The target is a Bacillota protein annotated as NAD(P)H-quinone oxidoreductase subunit I, chloroplastic, or possibly one domain of it. The site is a patch of helices and loops that mixes aromatic, aliphatic and charged side chains. The binder is an antibody Fv, and all structures and binding effects here are computed, not measured.

Target sequence: MNIVKIEFDRCKECHYCVKFCPKKILVNGEKINKQGYYTPIVTNMEECIACGTCARVCPEGAIEVMKDVLE

Starting Fv: VH: EVQLVESGGGLVQPGGSLRLSCAASGFTSDVSITNWVRQAPGKGLEWVGQIKIAGPFSTTHYAESVKGRFTISRDDSKNSLYLQMNSLKTEDTAVYYCAREVVERGEEFEYWGQGTTVTVSS VL: DIVMTQTPLSLSVTPGQPASISCKSSQSLLEKNGNTWLNWVLQKPGQSPQRLIYEVSKRASGVPDRFSGSGSGTDFTLKISRVEAEDVGVYYCMQDTDLVTFGQGTKLEIK

This is the structural model for those sequences.
Amino acid sequence: MNIVKIEFDRCKECHYCVKFCPKKILVNGEKINKQGYYTPIVTNMEECIACGTCARVCPEGAIEVMKDVLE
Amino acid sequence: EVQLVESGGGLVQPGGSLRLSCAASGFTSDVSITNWVRQAPGKGLEWVGQIKIAGPFSTTHYAESVKGRFTISRDDSKNSLYLQMNSLKTEDTAVYYCAREVVERGEEFEYWGQGTTVTVSS
Amino acid sequence: DIVMTQTPLSLSVTPGQPASISCKSSQSLLEKNGNTWLNWVLQKPGQSPQRLIYEVSKRASGVPDRFSGSGSGTDFTLKISRVEAEDVGVYYCMQDTDLVTFGQGTKLEIK
Repeated sequence: MNIVKIEFDRCKECHYCVKFCPKKILVNGEKINKQGYYTPIVTNMEECIACGTCARVCPEGAIEVMKDVLE
Repeated sequence: EVQLVESGGGLVQPGGSLRLSCAASGFTSDVSITNWVRQAPGKGLEWVGQIKIAGPFSTTHYAESVKGRFTISRDDSKNSLYLQMNSLKTEDTAVYYCAREVVERGEEFEYWGQGTTVTVSS
Repeated sequence: DIVMTQTPLSLSVTPGQPASISCKSSQSLLEKNGNTWLNWVLQKPGQSPQRLIYEVSKRASGVPDRFSGSGSGTDFTLKISRVEAEDVGVYYCMQDTDLVTFGQGTKLEIK
């Protein structure tokens, strides 16, 4: 199973990860982090192809992609 | 200072080729989305294609009307994007713009060049 | 391709009066993830286009608050609360949900 982890309090709501995801599984979340930004959430984790694009485009380094995690 | 400058437009006969350039300066991020948009004389805006860049990686997409004839490429050493236009038709006559979207300090910006004119005529 | 249809195609407005432009898409722009990538673009006479509104209702940097965007699904609206002389030009709605398509444009003129 592929996993995307988002560091909640590092995000500044730029939406690059949302725009660049080829599977369109990232969406603006409804929770505000301690900096006052809405952070993204993953809607369909099982559709993640572990391409790493969301992590690459994040200017805050807030996203980690893990491939083939056993769960 | 952030700037986009299109160039390479001109007069060409049907079936010919041109390469347009979109030269960028003042951009600091290696992440961007750039669209080519054209406007025929007296008409509205029409999307041509886009390139999404994430460091060394990129993806391209094209409007159906130009797919197979137009190709977007990048030259990082010159901070430039190219639109290679082959098998040109009279309906490709337009002003061609490049437009780039970037995020700076958590804010989204969009920049347009001045446009370059392509005339396809016999 | 998603077709974007604007109404009206031309609009003459007395300075200080409101204006409203409608944009309809041929299919819903609401993605399964909740995002809607609907934009409004202005091309002033003799100038390159510039973005006014993104994500339905967010004003681009430097855009006056007399401009507002609203809508959902297939129906979207740009409103100008009090039209000024500098607002003349052609207004386009534009989606970038599935590729990119523009509406036909709405020409705004001052009476």

Numbering runs sequentially along each chain, without an antibody scheme. Binder residues carry VH or VL, and unprefixed residues belong to the target.

In the starting model, VH V31, VH I33 and VH V103 cover the surface around Y16 and F20. VH E101 and VH E108 form salt bridges with K19, VL W37 lies against V18 and K19, and VL E55 hydrogen-bonds to H15. Each variant is built on and compared with the reference, meaning the best design so far.

## Variant 1: aromatics in CDR-H2

With VH I53W/F57Y, the modelled interface improves. The tryptophan only grazes F20, as the isoleucine did, and the tyrosine has less contact with R56 than the phenylalanine had. These contacts do not explain the gain, and neither substitution can be credited alone. Both enter the reference.

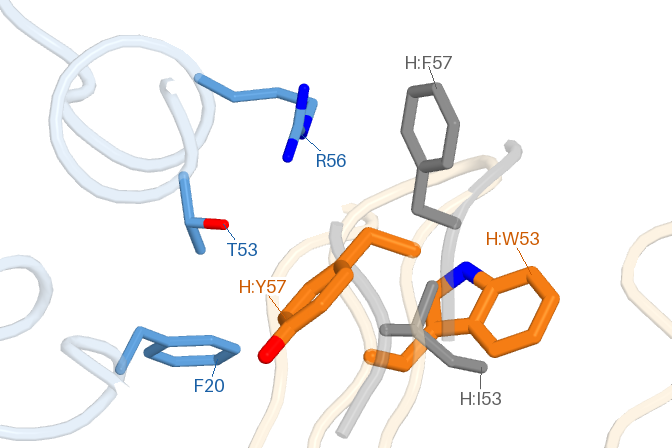
VH I53W/F57Y near F20, T53 and R56, with old side chains in gray, new ones in orange and target residues in blue. Only one of the repeated predictions is pictured each time, with dashes for its possible hydrogen bonds; the text goes by what most predictions agree on, which may be fewer bonds.

## Variant 2: all three VH loops

VH I33V/Y57F/E101R is strongly disfavored by the calculation, which finds no reliable pose. In the reference, VH I33 rests on K19 and F20, VH Y57 brushes R56, and VH E101 pairs with K19. Turning that acid into an arginine plausibly replaces attraction with repulsion, though the other substitutions may contribute.

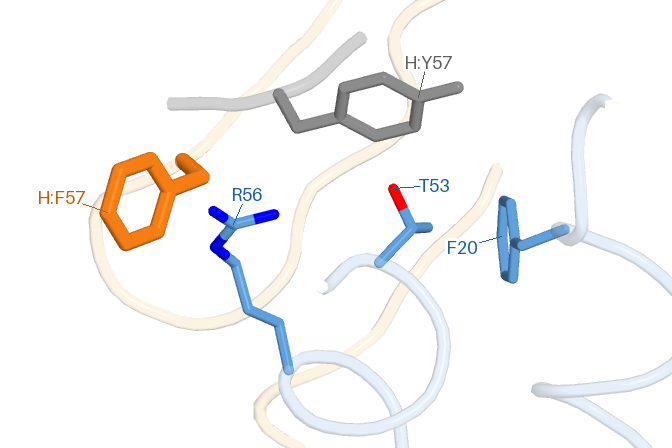
VH Y57F with target F20, T53 and R56.

## Variant 3: CDR-H1, H2 and L1

VH I33Y/W53I with VL E31W leaves predicted affinity about the same. VH Y33 keeps the packing on K19 and F20 and hydrogen-bonds to their backbones, while VH I53 makes no stable contact. VL W31 trades a salt bridge with K24 for packing. Elsewhere, VH D30 gains a salt bridge to R56, but VH K52 loses its bond to the K19 backbone and approaches the like-charged K24. Gains and losses may cancel, and the reference stays.

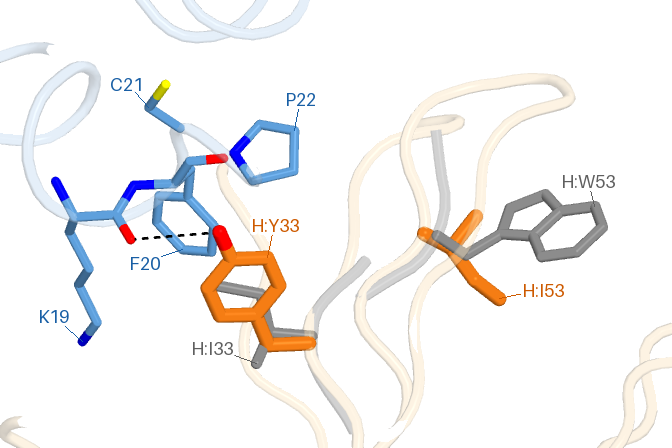
VH I33Y/W53I beside K19, F20, C21 and P22, with the old binder laid onto the new pose.

## Variant 4: the CDR-H2 proline

VH P56D is predicted to improve binding. Neither side chain has a stable target contact, but other residues gain some: VH D30 pairs with R56, VH V31 meets T53, and VH Y57 rests on P22. Proline restricts the backbone, so replacing it may let the loop settle differently. The substitution is carried forward.

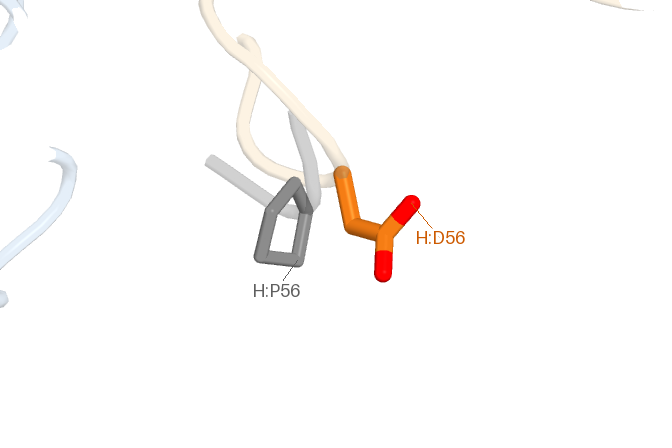
VH P56D, with the old binder laid onto the new pose and no target residue close enough to draw.

## Variant 5: the base of CDR-H3

VH F109V makes no appreciable difference to the calculation. Neither residue engages the target, which fits the tolerance for a smaller side chain, although VH K52 loses its packing on P22. The reference is unchanged.

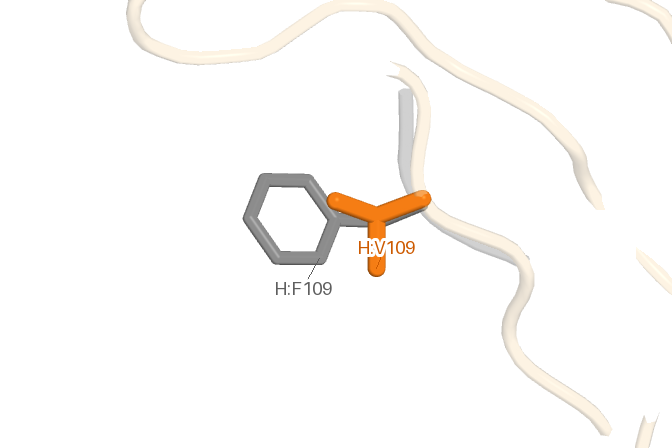
VH F109V, with no target residue close enough to draw.

## Variant 6: neighboring CDR-H3 valines

Predicted affinity decreases sharply with VH V102A/V103L. VH V103 sits against Y16, F20 and V57, whereas the leucine loses F20. VH position 102 exchanges a marginal contact with F20 for one with Y16. VH E108 also comes off F20, and packing on T53 and P22 is lost. This hydrophobic patch may suit a compact, beta-branched residue, but the two effects cannot be separated.

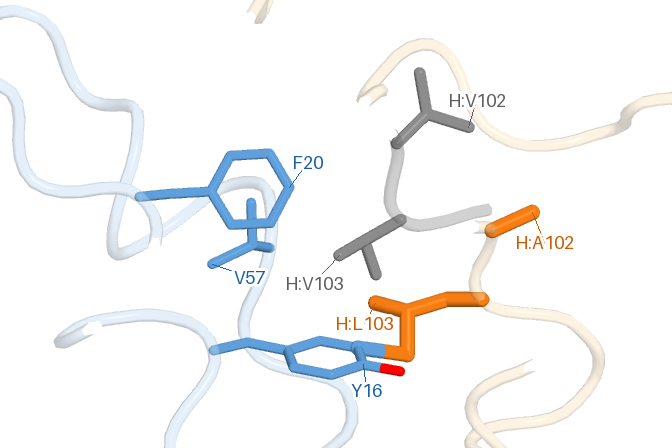
VH V102A/V103L with target Y16, F20 and V57.

## Variant 7: a CDR-L3 aspartate

VL D98L is expected neither to help nor to hurt. Aspartate and leucine both merely skim K24, so the charge here seems to contribute little. It is not kept.

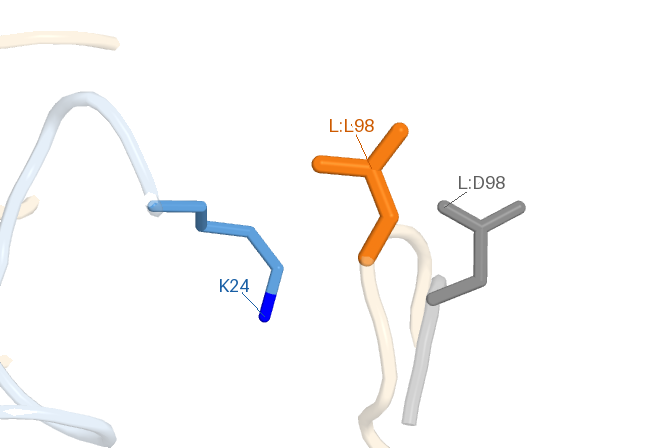
VL D98L beside target K24.

## Variant 8: CDR-H2, H3 and L3

With VH Y57N/E101R and VL D98E, the modelled interface deteriorates severely. The tyrosine's packing on P22, K23 and I49 disappears, as does the salt bridge from VH E101 to K19, and none of the new residues holds a contact. The pose shifts, creating some packing elsewhere but taking VH I33 and VH K52 off K19. Charge reversal is again a suspect, alongside loss of the aromatic ring.

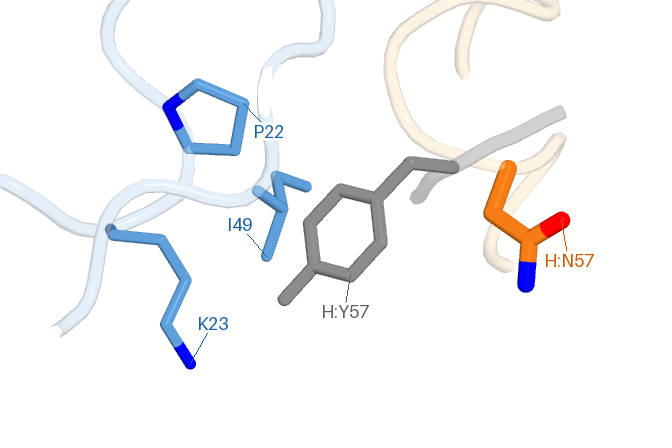
VH Y57N with target P22, K23 and I49.

## Variant 9: aromatics in CDR-H3 and L1

VH E101W with VL N33Y is predicted to impair binding greatly. The reference uses these positions to pair with K19 and to pack against V27 and N28, respectively. The variant has no trustworthy pose, so lost charge pairing and crowding by the larger rings remain only possible explanations.

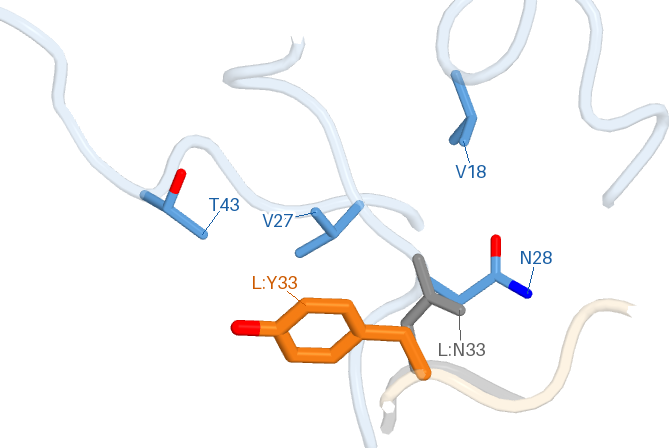
VL N33Y with target V18, V27, N28 and T43.

## Variant 10: one more carbon in CDR-H3

VH V102I leaves predicted affinity essentially level. Isoleucine keeps the branched, nonpolar character and the same glancing contact with F20, while VH K52 slips off P22. The reference retains valine.

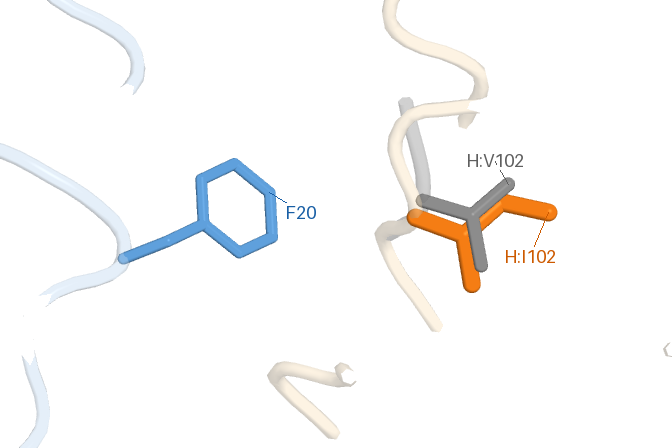
VH V102I beside target F20.

## Variant 11: a hydroxyl in CDR-H2

The calculation is indifferent to VH A54S. Alanine lightly touches C51 and T53, whereas serine hydrogen-bonds to T53 and R56. Such bonds may only repay the cost of removing water from the polar groups, and VH K52 again loses P22. The serine is not adopted.

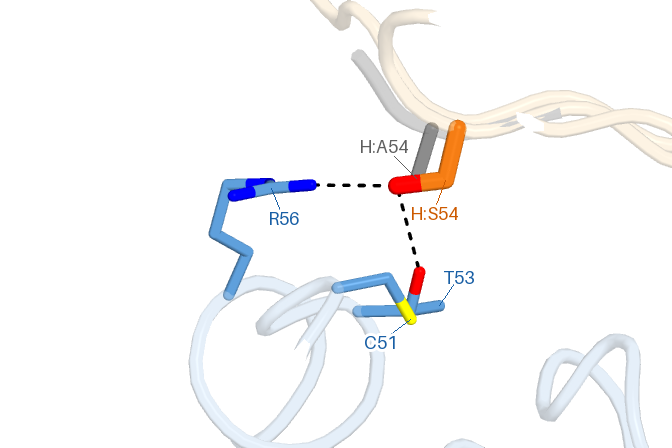
VH A54S with target C51, T53 and R56.

## Variant 12: the CDR-L2 glutamate

VL E55T is expected to hurt. Glutamate packs against H15 and hydrogen-bonds to it, while the shorter threonine makes no lasting contact. The pose also shifts: VH V31 moves from T53 and R56 to Y16, and VH D30 loses its salt bridge to R56. The cost may come from this rearrangement as much as from losing H15.

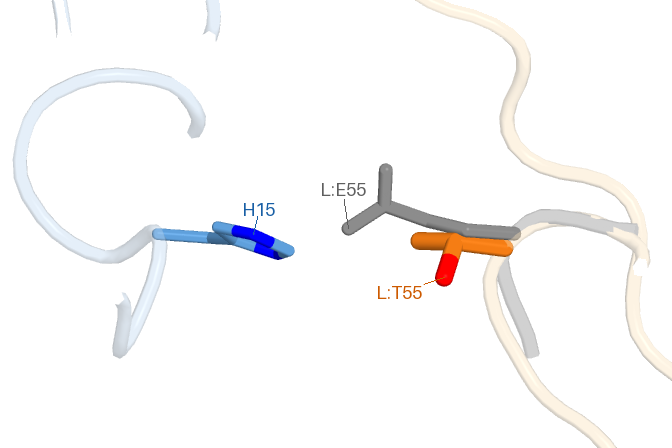
VL E55T beside H15, with the old binder laid onto the new pose.

## Variant 13: CDR-H2, L1 and L2

Predicted binding holds steady with VH K52Q and VL N33L/E55S. The glutamine stays on P22 and bonds to the backbone of F20 instead of K19. The VL substitutions give up contacts with V27, N28 and H15, while VH E108 gains packing on K19. The bond to H15 therefore looks dispensable in this combination. None of these substitutions is kept.

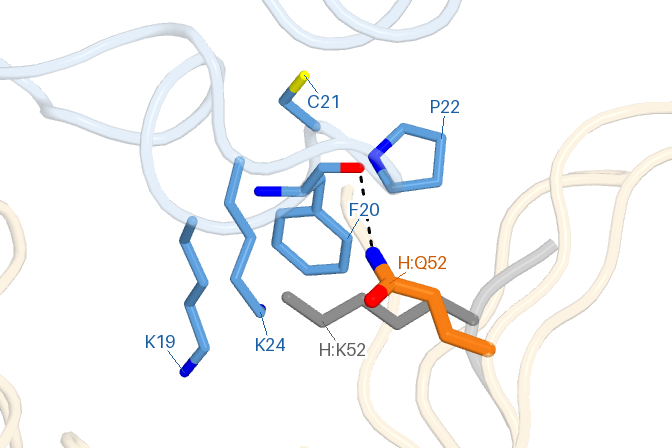
VH K52Q with target K19, F20, C21, P22 and K24.

## Variant 14: methionine in CDR-H3

VH E108M is neither favored nor disfavored by the calculation. Methionine preserves the backbone hydrogen bond to Y16 and the packing on Y16 and F20. It lies against K19 in place of the salt bridge, and VL D96 picks up a bridge to that lysine, which may compensate. The reference stands.

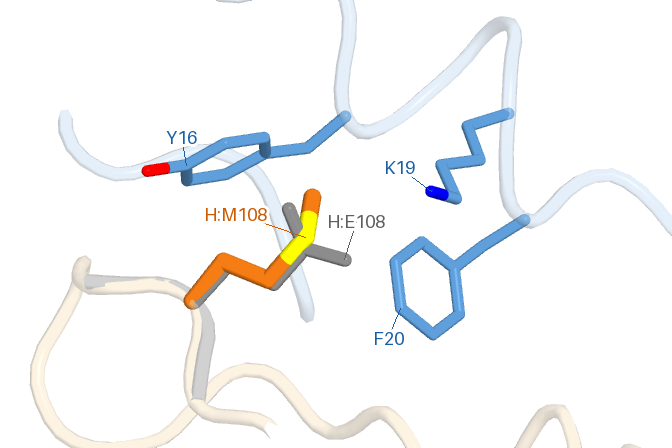
VH E108M with target Y16, K19 and F20.

## Variant 15: polar residues in CDR-H2 and H3

VH Y57H/V102D/G106K causes a large decrease in predicted affinity. The histidine keeps I49 and adds C51 but leaves P22 and K23. The lysine packs on P59, which glycine only approached, and the aspartate remains at the edge of F20. A charge beside this nonpolar patch could be costly, as could losing glycine's backbone freedom, but no single cause is isolated.

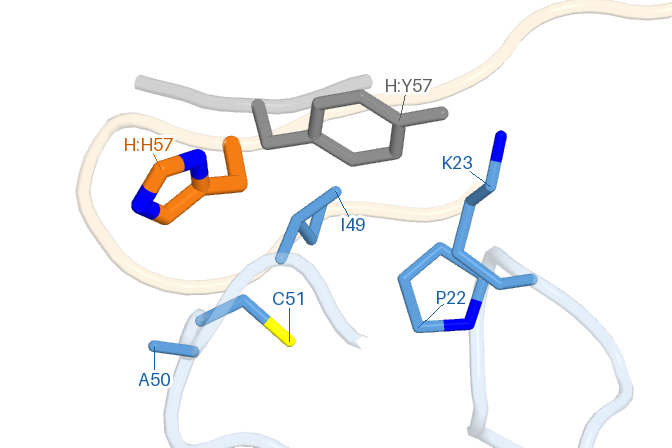
VH Y57H with target P22, K23, I49, A50 and C51.

## Variant 16: CDR-H1, H2 and the L1 tryptophan

VH S32R/G55Y with VL W37R is expected to hurt badly, and no dependable pose emerges. The small VH residues originally just reach F20 and R56, whereas VL W37 spreads across H15, V18 and K19. Arginine would remove that broad ring and put a positive charge near K19. Added bulk in VH may also interfere.

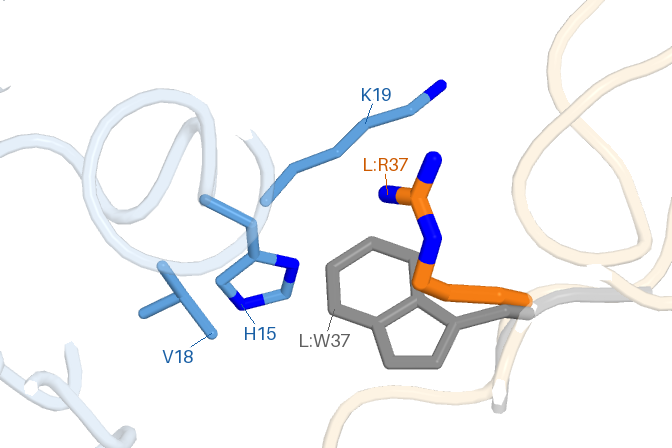
VL W37R near H15, V18 and K19, with the variant laid onto the earlier design's pose.

## Variant 17: CDR-H1 and L3

The modelled interface deteriorates with VH D30S and VL L99P. Serine gives up the salt bridge to R56, and the pose shifts, moving VH V31 from T53 and R56 to Y16. The lost ion pair is a plausible cause. VL position 99 has no stable contact either way, but proline could still alter its loop.

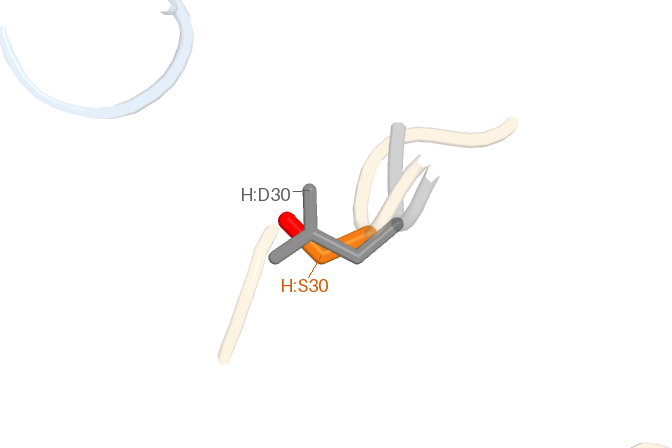
VH D30S, with the old binder laid onto the new pose and no target residue close enough to draw.

## Variant 18: nonpolar residues in CDR-H2 and H3

Predicted affinity increases with VH K52P/E108L/F109V. Proline keeps the packing on P22 without the lysine's bond to the K19 backbone. Leucine covers Y16, K19 and F20, giving up a salt bridge and a backbone hydrogen bond, and valine stays clear of the target.

The pose shifts so that VH A54 meets P22, and VH G106 and VL K32 make backbone hydrogen bonds to Y16 and N28, respectively. Some packing is lost, including VH I33 on K19 and VH Y57 on P22. VH F109V was neutral alone, which points toward the other two substitutions or the combination. All three are kept.

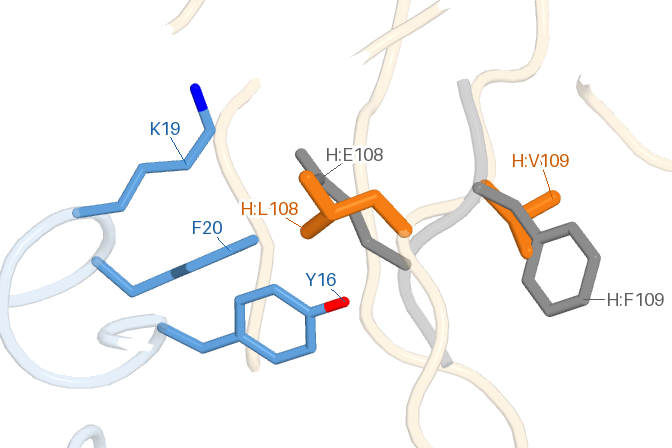
VH E108L/F109V with target Y16, K19 and F20.

## What this target wants

The best design overall is variant 18, which carries VH K52P/I53W/P56D/F57Y/E108L/F109V and an unchanged VL. The calculation favors it strongly over the start.

Final Fv: VH: EVQLVESGGGLVQPGGSLRLSCAASGFTSDVSITNWVRQAPGKGLEWVGQIPWAGDYSTTHYAESVKGRFTISRDDSKNSLYLQMNSLKTEDTAVYYCAREVVERGELVEYWGQGTTVTVSS VL: DIVMTQTPLSLSVTPGQPASISCKSSQSLLEKNGNTWLNWVLQKPGQSPQRLIYEVSKRASGVPDRFSGSGSGTDFTLKISRVEAEDVGVYYCMQDTDLVTFGQGTKLEIK

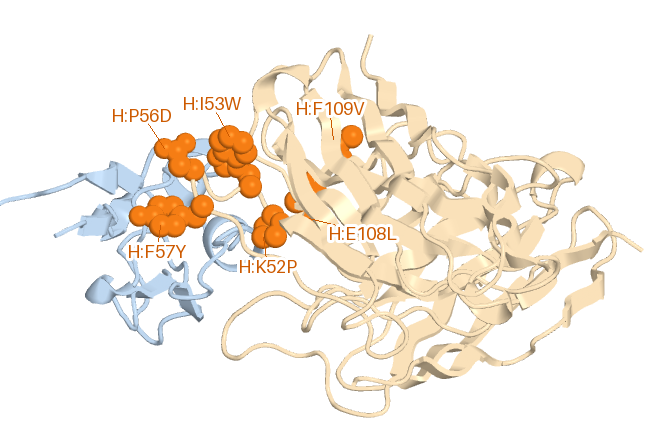
The final complex, with the target in pale blue, the binder in pale orange and side chains that differ from the start as orange spheres.

The predictions favor aliphatic cover over the patch formed by Y16, F20 and V57, supplied by VH I33, VH V103 and VH L108. Beside it, K19 calls for acids at its charged tip, here VH E101 and VL D96, and for packing from VH L108 and VL W37. Every variant replacing VH E101 is strongly disfavored, although each has other substitutions too. The acid at VH position 108 is replaceable.

Around this center, the favored model places compact nonpolar VH P52 and VH A54 on P22, VH V31 on T53 and R56, and the ring of VH Y57 on I49. Polar CDR-L1 residues bond to C14, N28, G29 and E30.

The calculations argue against arginine near K19 and suggest keeping branched nonpolar residues at VH positions 102 and 103. VH D30 and VL E55 deserve caution, since some variants replacing them shift to a less favored pose, even though neither is a main contact in the final model. Extra hydrogen bonds do not reliably raise predicted affinity, while a loop substitution with no direct contact, such as VH P56D, can.